# Binder variants against ribonuclease P protein component 2

The target is ribonuclease P protein component 2 from Archaeoglobi.

Target sequence: MRLPSSLRSRKRYIAFRIIAENSVDGRLLWDAMMRSLSSLFGEIEAAGCEMKLEEFDGRKGIVSCKLESLQKVMIAITLIESLGNEKAGIVTLATSGTLRSCKKKLGVVS

Starting minibinder sequence: MLTTKELAKIFLREVIKLVKERKKSDEEITEELLKFMNELFIAKNGKPSEKMSEEENKRFIRALIHSVDLLLERGEDPEHNFLWVEYFFEYALQ

Predicted starting complex, target first:
């Protein structure tokens, strides 16, 4: 038996960085992430992941999702091969149960 | 018996090796890695993935080759992909 949903219904946070020549627009990144997730799992399942771009500075950031959707979101964002007209990739650096811990792994508060 | 995490590491290292060799096209590497991936899945579970189709596995492999290639071009460590590969293997082997 797992903890009740209200106590266990937590976000997971994925620290990532972009591999690209230029800084990337956050809306462009978000649209690419949602497009990838929807392409893999369908629109209903993608919405159910509750993916959200928490922070992004043009080169690195944090995306969140439901704990049970972590694997799907991880797969979806790393399948991105371009952003707009530019060759690009995403490398995931860490996952965390809190935004604060994830920021430390991203190096924002170092 | 190897864990899923160890299988993912073995797979990623083979991807990096083949990309660094630069002797084969991305499509040739993809086909070799698909065969190797399936061998690892069968070794672990006795069967191929029920979660990921062959085409989805190929898409993953192409994206991984792309990421490794980008990292190598920029002088970065392609083993930065390990977390991603581990999560893929865990999903695919469910």
């Amino acid at each position: 038996m797992r903890l009740p949903s209200s106590l266990r219904s937590r976000k997971r946070y994925i620290a990532f960085r972009i591999i690209a020549e230029n800084s990337v627009d956050g809306r462009l990144l978000w649209d690419a992430m949602m497009r990838s997730l929807s392409s893999l799992f369908g629109e209903i399942e993608a919405a159910g992941c509750e993916m959200k771009l928490e922070e992004f500075d043009g080169r690195k950031g944090i995306v969140s999702c439901k704990l049970e959707s972590l694997q799907k979101v991880m797969i979806a964002i790393t399948l991105i091969e371009s952003l707009g007209n530019e060759k690009a990739g995403i490398v995931t650096l860490a996952t965390s149960g809190t935004l604060r811990s994830c920021k430390k792994k991203l190096g924002v508060v170092s | 018996m190897l864990t899923t995490k160890e299988l993912a590491k073995i797979f990623l290292r083979e991807v990096i090796k083949l990309v660094k060799e630069r002797k084969k096209s991305d499509e040739e590497i993809t086909e070799e890695l698909l065969k190797f991936m399936n061998e690892l899945f069968i070794a672990k579970n006795g069967k191929p993935s029920e979660k990921m189709s062959e085409e989805e596995n190929k898409r993953f492999i192409r994206a991984l080759i792309h990421s490794v290639d980008l990292l190598l071009e920029r002088g970065e460590d392609p083993e930065h992909n390990f977390l991603w590969v581990e999560y893929f293997f865990e999903y695919a082997l469910q």

All structures and binding outcomes here are computed predictions, not laboratory measurements.

## H66R

Q: The binder's H66, in helix 3, hydrogen-bonds to the backbone of target E81 and A88 and rests against E81 and K87. Does H66R leave predicted binding unchanged?

A: Essentially yes, and the starting design stays. Arginine keeps only the packing against target E81, while binder L70 loses touch with target K87 and A88. The contacts do not explain why these losses cost so little.

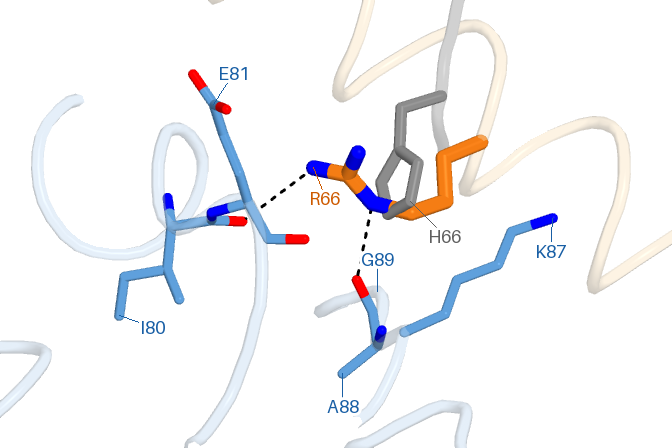
H66R near target E81, K87 and A88, with the old side chain in gray, the new one in orange and target residues in blue. Throughout, dashed lines are the polar contacts of just the one model drawn; the text goes by what most predictions agree on, which may be fewer bonds.

## E76Y

Q: The binder's E76, in a loop, forms a salt bridge with target R17. True or false: E76Y would boost predicted affinity?

A: False; predicted affinity goes down, and E76 stays. The tyrosine cannot be placed reliably, so its contacts are uncertain. Losing the negative charge opposite target R17 is the likely cost.

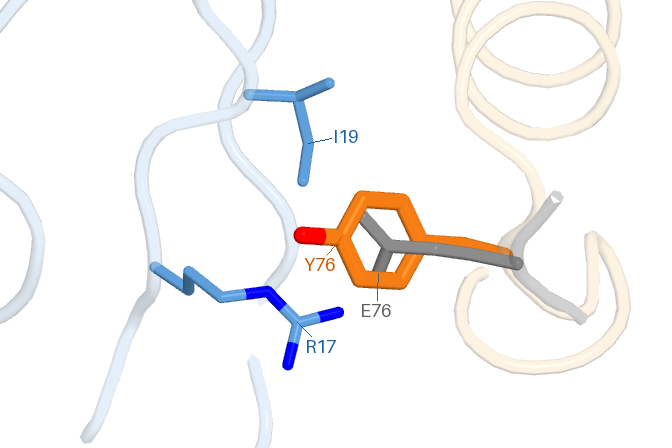
E76Y with target R17 and I19.

## E90V

Q: The binder's E90, in helix 4, only grazes target Q71. Suppose we need a binder at least as good as the best design so far. Does E90V clear that bar?

A: Yes, it roughly matches it in predicted binding, though it is not adopted. Valine also just grazes Q71, suggesting that neither side chain contributes much. Elsewhere, binder R59 shifts from target L79 to L40, and binder Q94 loses its hydrogen bond to target Q71.

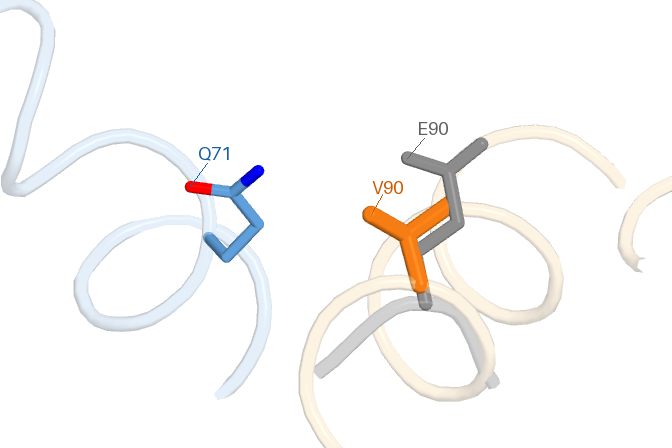
E90V beside target Q71.

## Y87A

Q: The binder's Y87, in helix 4, lies against target L70, Q71 and M74. Is predicted binding impaired by Y87A?

A: Not at all; it is predicted to be greatly enhanced, and Y87A is carried forward. Alanine still meets target Q71 and M74. Binder R59 and Q94 lose their hydrogen bonds to target S39 and Q71, respectively, and binder L83 stops packing against target M74. These losses do not explain a gain. Perhaps the tyrosine ring crowds the target helix, whereas a methyl group, on a residue that favors helices, fits comfortably.

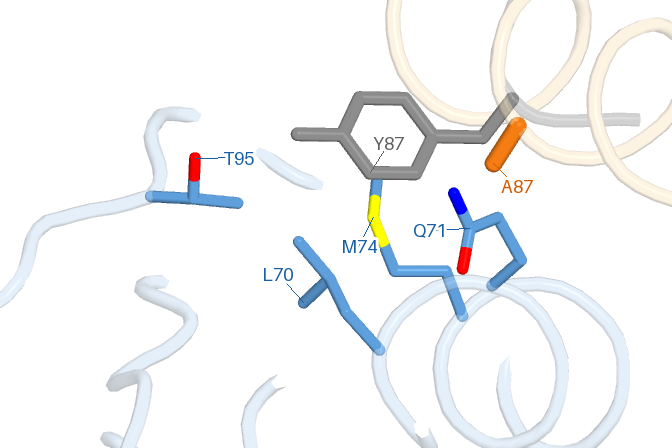
Y87A with target L70, Q71, M74 and T95.

## L83R

Q: The binder's L83, in helix 4, now sits against target L93 and A94. In the computational model, does L83R tighten or loosen the complex?

A: It loosens the modelled complex greatly, so L83 stays. Arginine only skims target M74, T92, L93 and A94, although binder R59 regains its hydrogen bond to target S39. This largely nonpolar patch probably suits leucine and offers a charged group little in return for the water it sheds.

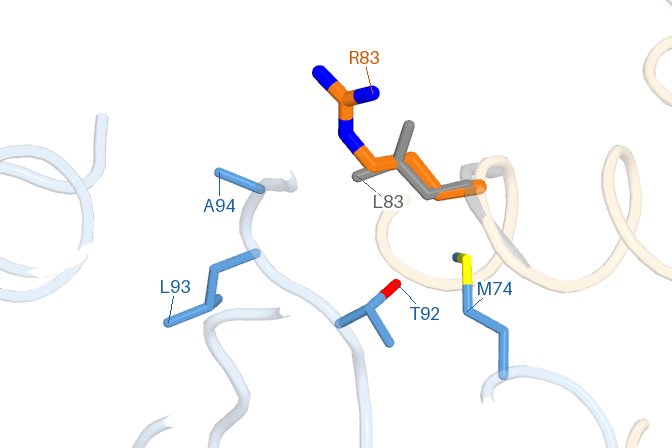
L83R with target M74, T92, L93 and A94.

## R62I

Q: The binder's R62, in helix 3, makes only glancing contact with target E81. Does R62I leave predicted binding unchanged?

A: No, predicted binding goes down sharply, and the edit is dropped. Isoleucine makes the same faint contact, so the contacts offer no explanation. One possibility is that its side chain, which branches right beside the backbone, sits poorly in this part of the helix.

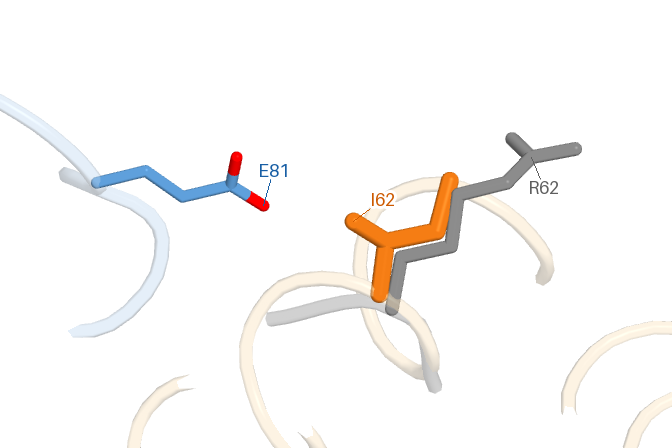
R62I beside target E81.

## R74F

Q: In the best design so far, the binder's R74, late in helix 3, just brushes target I19 and A20. True or false: R74F would boost predicted affinity?

A: False; predicted affinity falls, and R74 stays. Phenylalanine lies against target I19, A20 and E21, and binder H80 gains contact with target V91, but binder A63 loses a backbone hydrogen bond to target E81. The added packing may not repay the loss of a positive charge near target E21, the salt-bridge partner of R74 in the starting design.

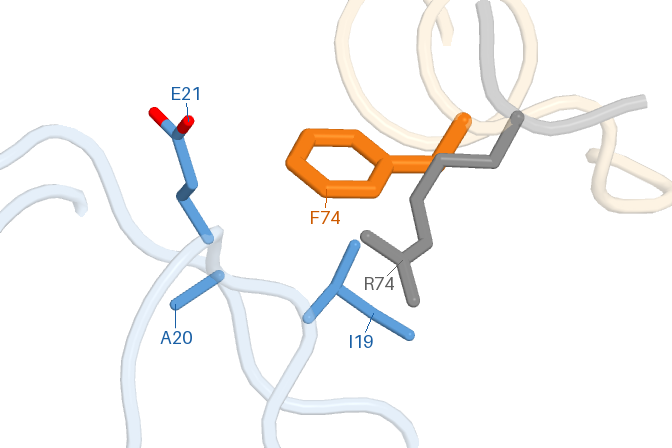
R74F with target I19, A20 and E21.

## E73K

Q: The binder's E73, in helix 3, forms a salt bridge with target K87. Is the E73K variant at least as good as the best design so far?

A: No, its predicted binding falls far short, and E73 stays. Lysine finds no lasting contact with the target. Binder A63 and H66 also lose their hydrogen bonds to target E81, and H66 no longer packs there. Reversing the charge probably turns attraction to target K87 into repulsion and unsettles the neighboring stretch of helix.

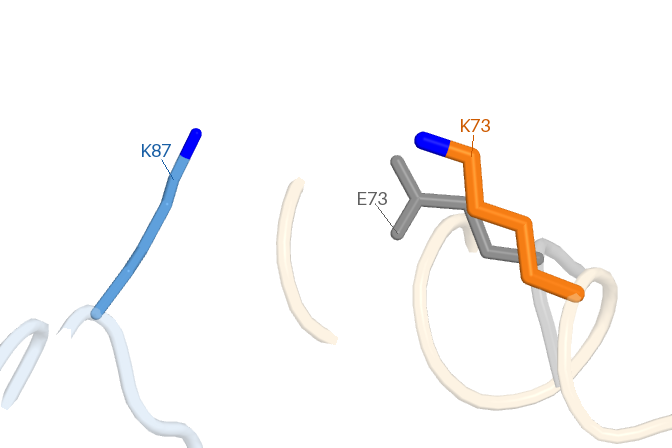
E73K beside target K87.

## R74I

Q: Return to the binder's R74, with its light touch on target I19 and A20. Is predicted binding impaired by R74I?

A: Yes, it is predicted to be severely impaired, and R74 again stays. The position of the isoleucine is too uncertain to interpret. Both nonpolar replacements do poorly, which suggests that this site prefers a charged, flexible side chain.

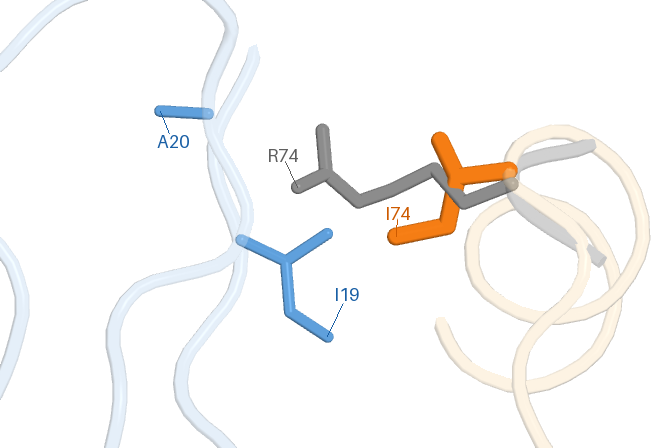
R74I with target I19 and A20.

## H66W

Q: The binder's H66 still hydrogen-bonds to the backbone of target E81 and A88 and leans on E81 and K87. Does H66W tighten or loosen the modelled complex?

A: It loosens the modelled complex greatly, so H66 stays. Tryptophan covers target K87, A88 and G89 without either hydrogen bond. Binder F60 gains contact with target L79, but binder A63 loses its backbone bond to target E81, and binder L70 parts from target K87 and A88. H66R gives up many of the same contacts with little effect, so the likelier culprit is the rigid bulk of tryptophan.

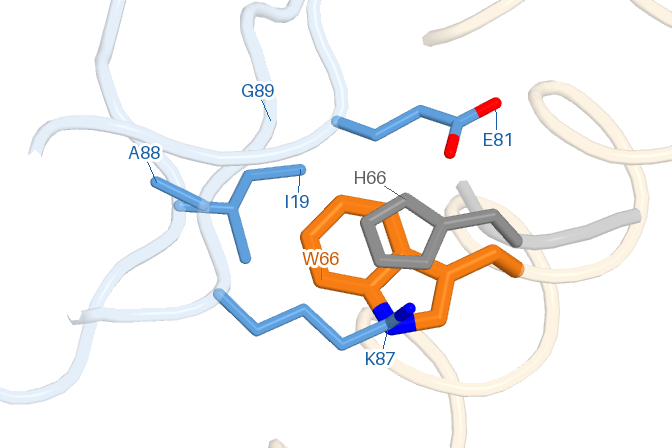
H66W with target I19, E81, K87, A88 and G89.

## L33I

Q: The binder's L33, in helix 2, has no consistent contact with the target. Does L33I leave predicted binding unchanged?

A: Yes, it is predicted to be about the same, and L33 stays. Isoleucine does not engage the target either. A conservative swap outside the interface presumably leaves the binding surface intact.

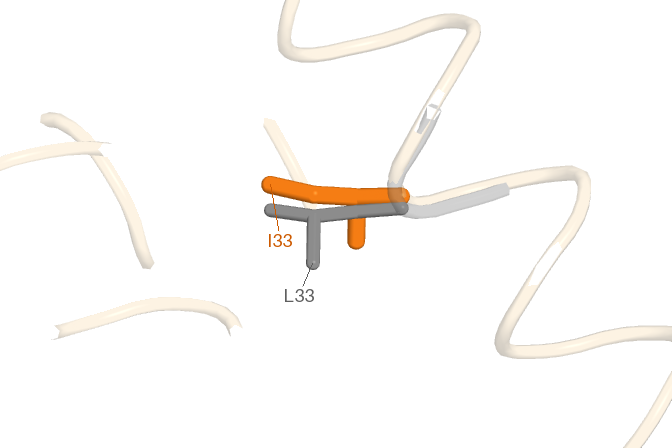
L33I, with no target residue near enough to be drawn.

## M52F

Q: The binder's M52 lies in a loop and makes no stable contact with the target. True or false: M52F would boost predicted affinity?

A: True, predicted affinity goes up, and M52F joins Y87A in the best design so far. Phenylalanine settles against target L40, F41 and I75. Its flat, rigid ring probably covers this hydrophobic patch more steadily than flexible methionine can, extending the interface.

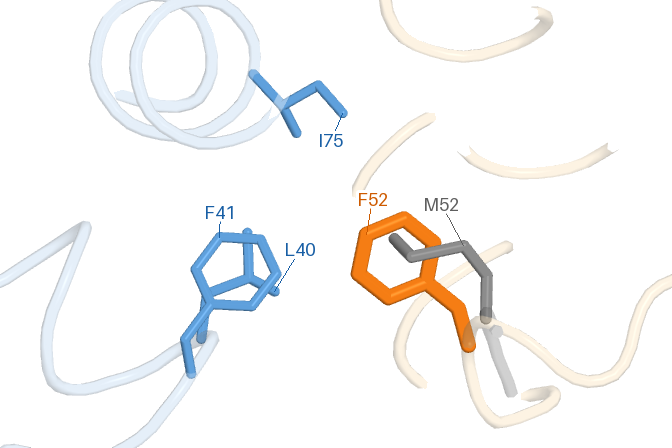
M52F with target L40, F41 and I75.

## H80V

Q: The binder's H80, in helix 4, hydrogen-bonds to target R17. With the best design so far as the bar, does H80V clear it?

A: Yes, it about matches it in predicted binding, but H80 is kept. Valine gives up the hydrogen bond and touches target V91 instead. The nonpolar contact may roughly offset the lost polar one.

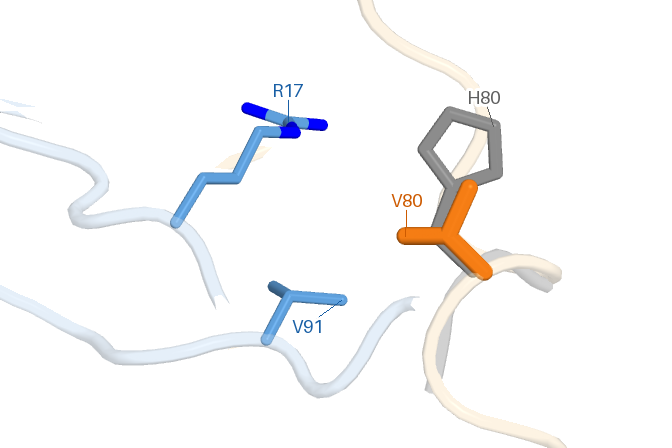
H80V with target R17 and V91.

## W84N

Q: The binder's W84, in helix 4, rests against target T78. Is predicted binding impaired by W84N?

A: Not at all; the prediction improves greatly, and W84N is carried forward. Asparagine keeps the packing against target T78 and hydrogen-bonds to T78, T92 and the backbone of I90. Binder F60 also gains contact with target T78. The small amide can both donate and accept hydrogen bonds, so it probably satisfies polar groups that tryptophan leaves without a partner.

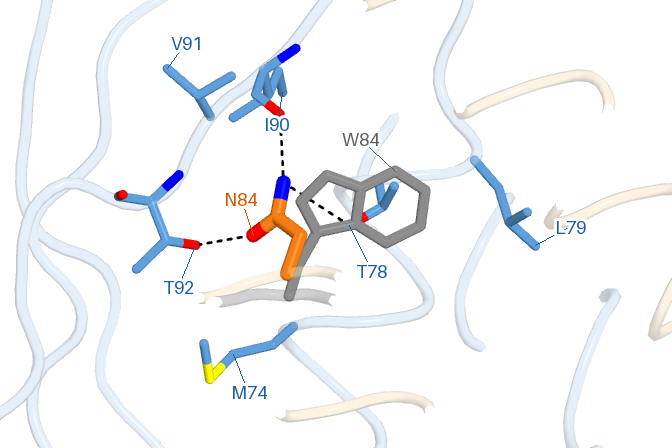
W84N with target M74, T78, I90 and T92.

## R59H

Q: The binder's R59, in helix 3, now only skims target S39, L40 and L79. Does R59H tighten or loosen the modelled complex?

A: Neither; modelled binding is about unchanged, and R59 stays. Histidine rests against target L79, but this contact seems worth no more than the loose contacts of arginine.

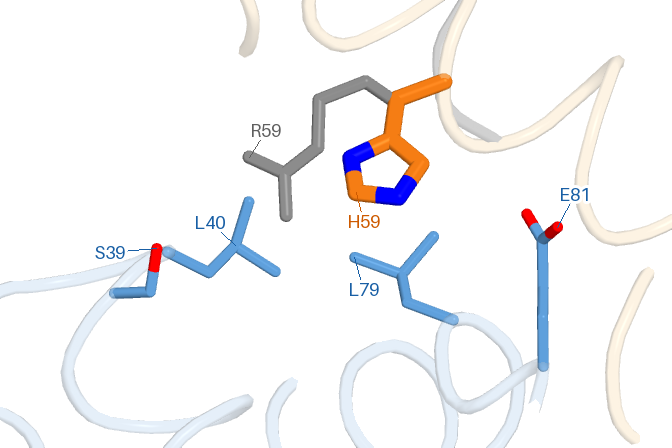
R59H with target S39, L40, L79 and E81.

## L70I

Q: The binder's L70, in helix 3, nestles against target I19, K87 and A88. Does L70I leave predicted binding unchanged?

A: No, predicted binding drops steeply, and the leucine stays. Isoleucine meets the same target residues, so the contacts do not account for the drop. Moving the branch closer to the backbone may spoil the detailed fit or strain the helix.

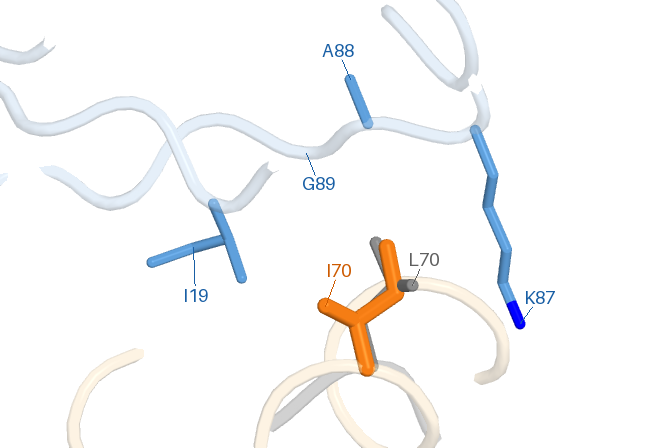
L70I with target I19, K87, A88 and G89.

## R62A

Q: The binder's R62 still only grazes target E81. True or false: R62A would boost predicted affinity?

A: False; predicted affinity stays about level, and R62 is kept. Alanine grazes E81 too. Since the arginine appears dispensable, the penalty for R62I more likely comes from the shape of isoleucine than from the lost charge.

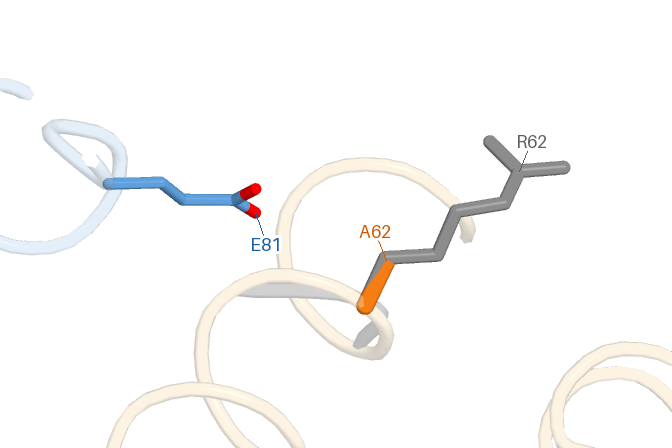
R62A beside target E81.

## M52F/W84N/Y87A

The best design overall carries M52F/W84N/Y87A and is predicted to bind far better than the start, with a confidently modelled interface.

Final sequence: MLTTKELAKIFLREVIKLVKERKKSDEEITEELLKFMNELFIAKNGKPSEKFSEEENKRFIRALIHSVDLLLERGEDPEHNFLNVEAFFEYALQ

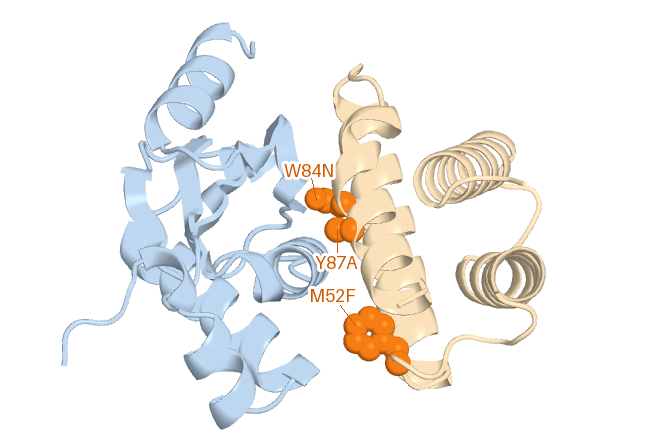
The whole final complex, with the target in pale blue, the binder in pale orange and the M52F/W84N/Y87A side chains as orange spheres.

## What does this target want from a binder?

Along binder helix 4, the predictions favor small side chains at two positions: alanine at 87, against target Q71 and M74, and asparagine at 84, bonding to target T78, T92 and the I90 backbone. Around these they favor hydrophobic cover. Binder F52, F88 and Y91 gather around target I75, with F52 and Y91 also reaching target F41. Binder F60 and A63 meet target L79, and binder L83 lies on the target strand at T92 and A94.

Along helix 3 and the following loop, they favor leucine at binder position 70, against target I19, K87 and A88, and acids at binder positions 73 and 76, near target K87 and R17. Arginine is preferred at binder position 74, and histidine or arginine serves at 66.

In the binder, the predictions argue against large aromatics at 66, 76, 84 and 87, positive charge at 73 or 83, nonpolar residues at 74, and isoleucine at 62 or 70. The edits tried at 33, 59, 80 and 90 make little difference. Overall, predicted binding benefits more from matching local shape, charge and hydrogen bonding than from simply touching more of the target.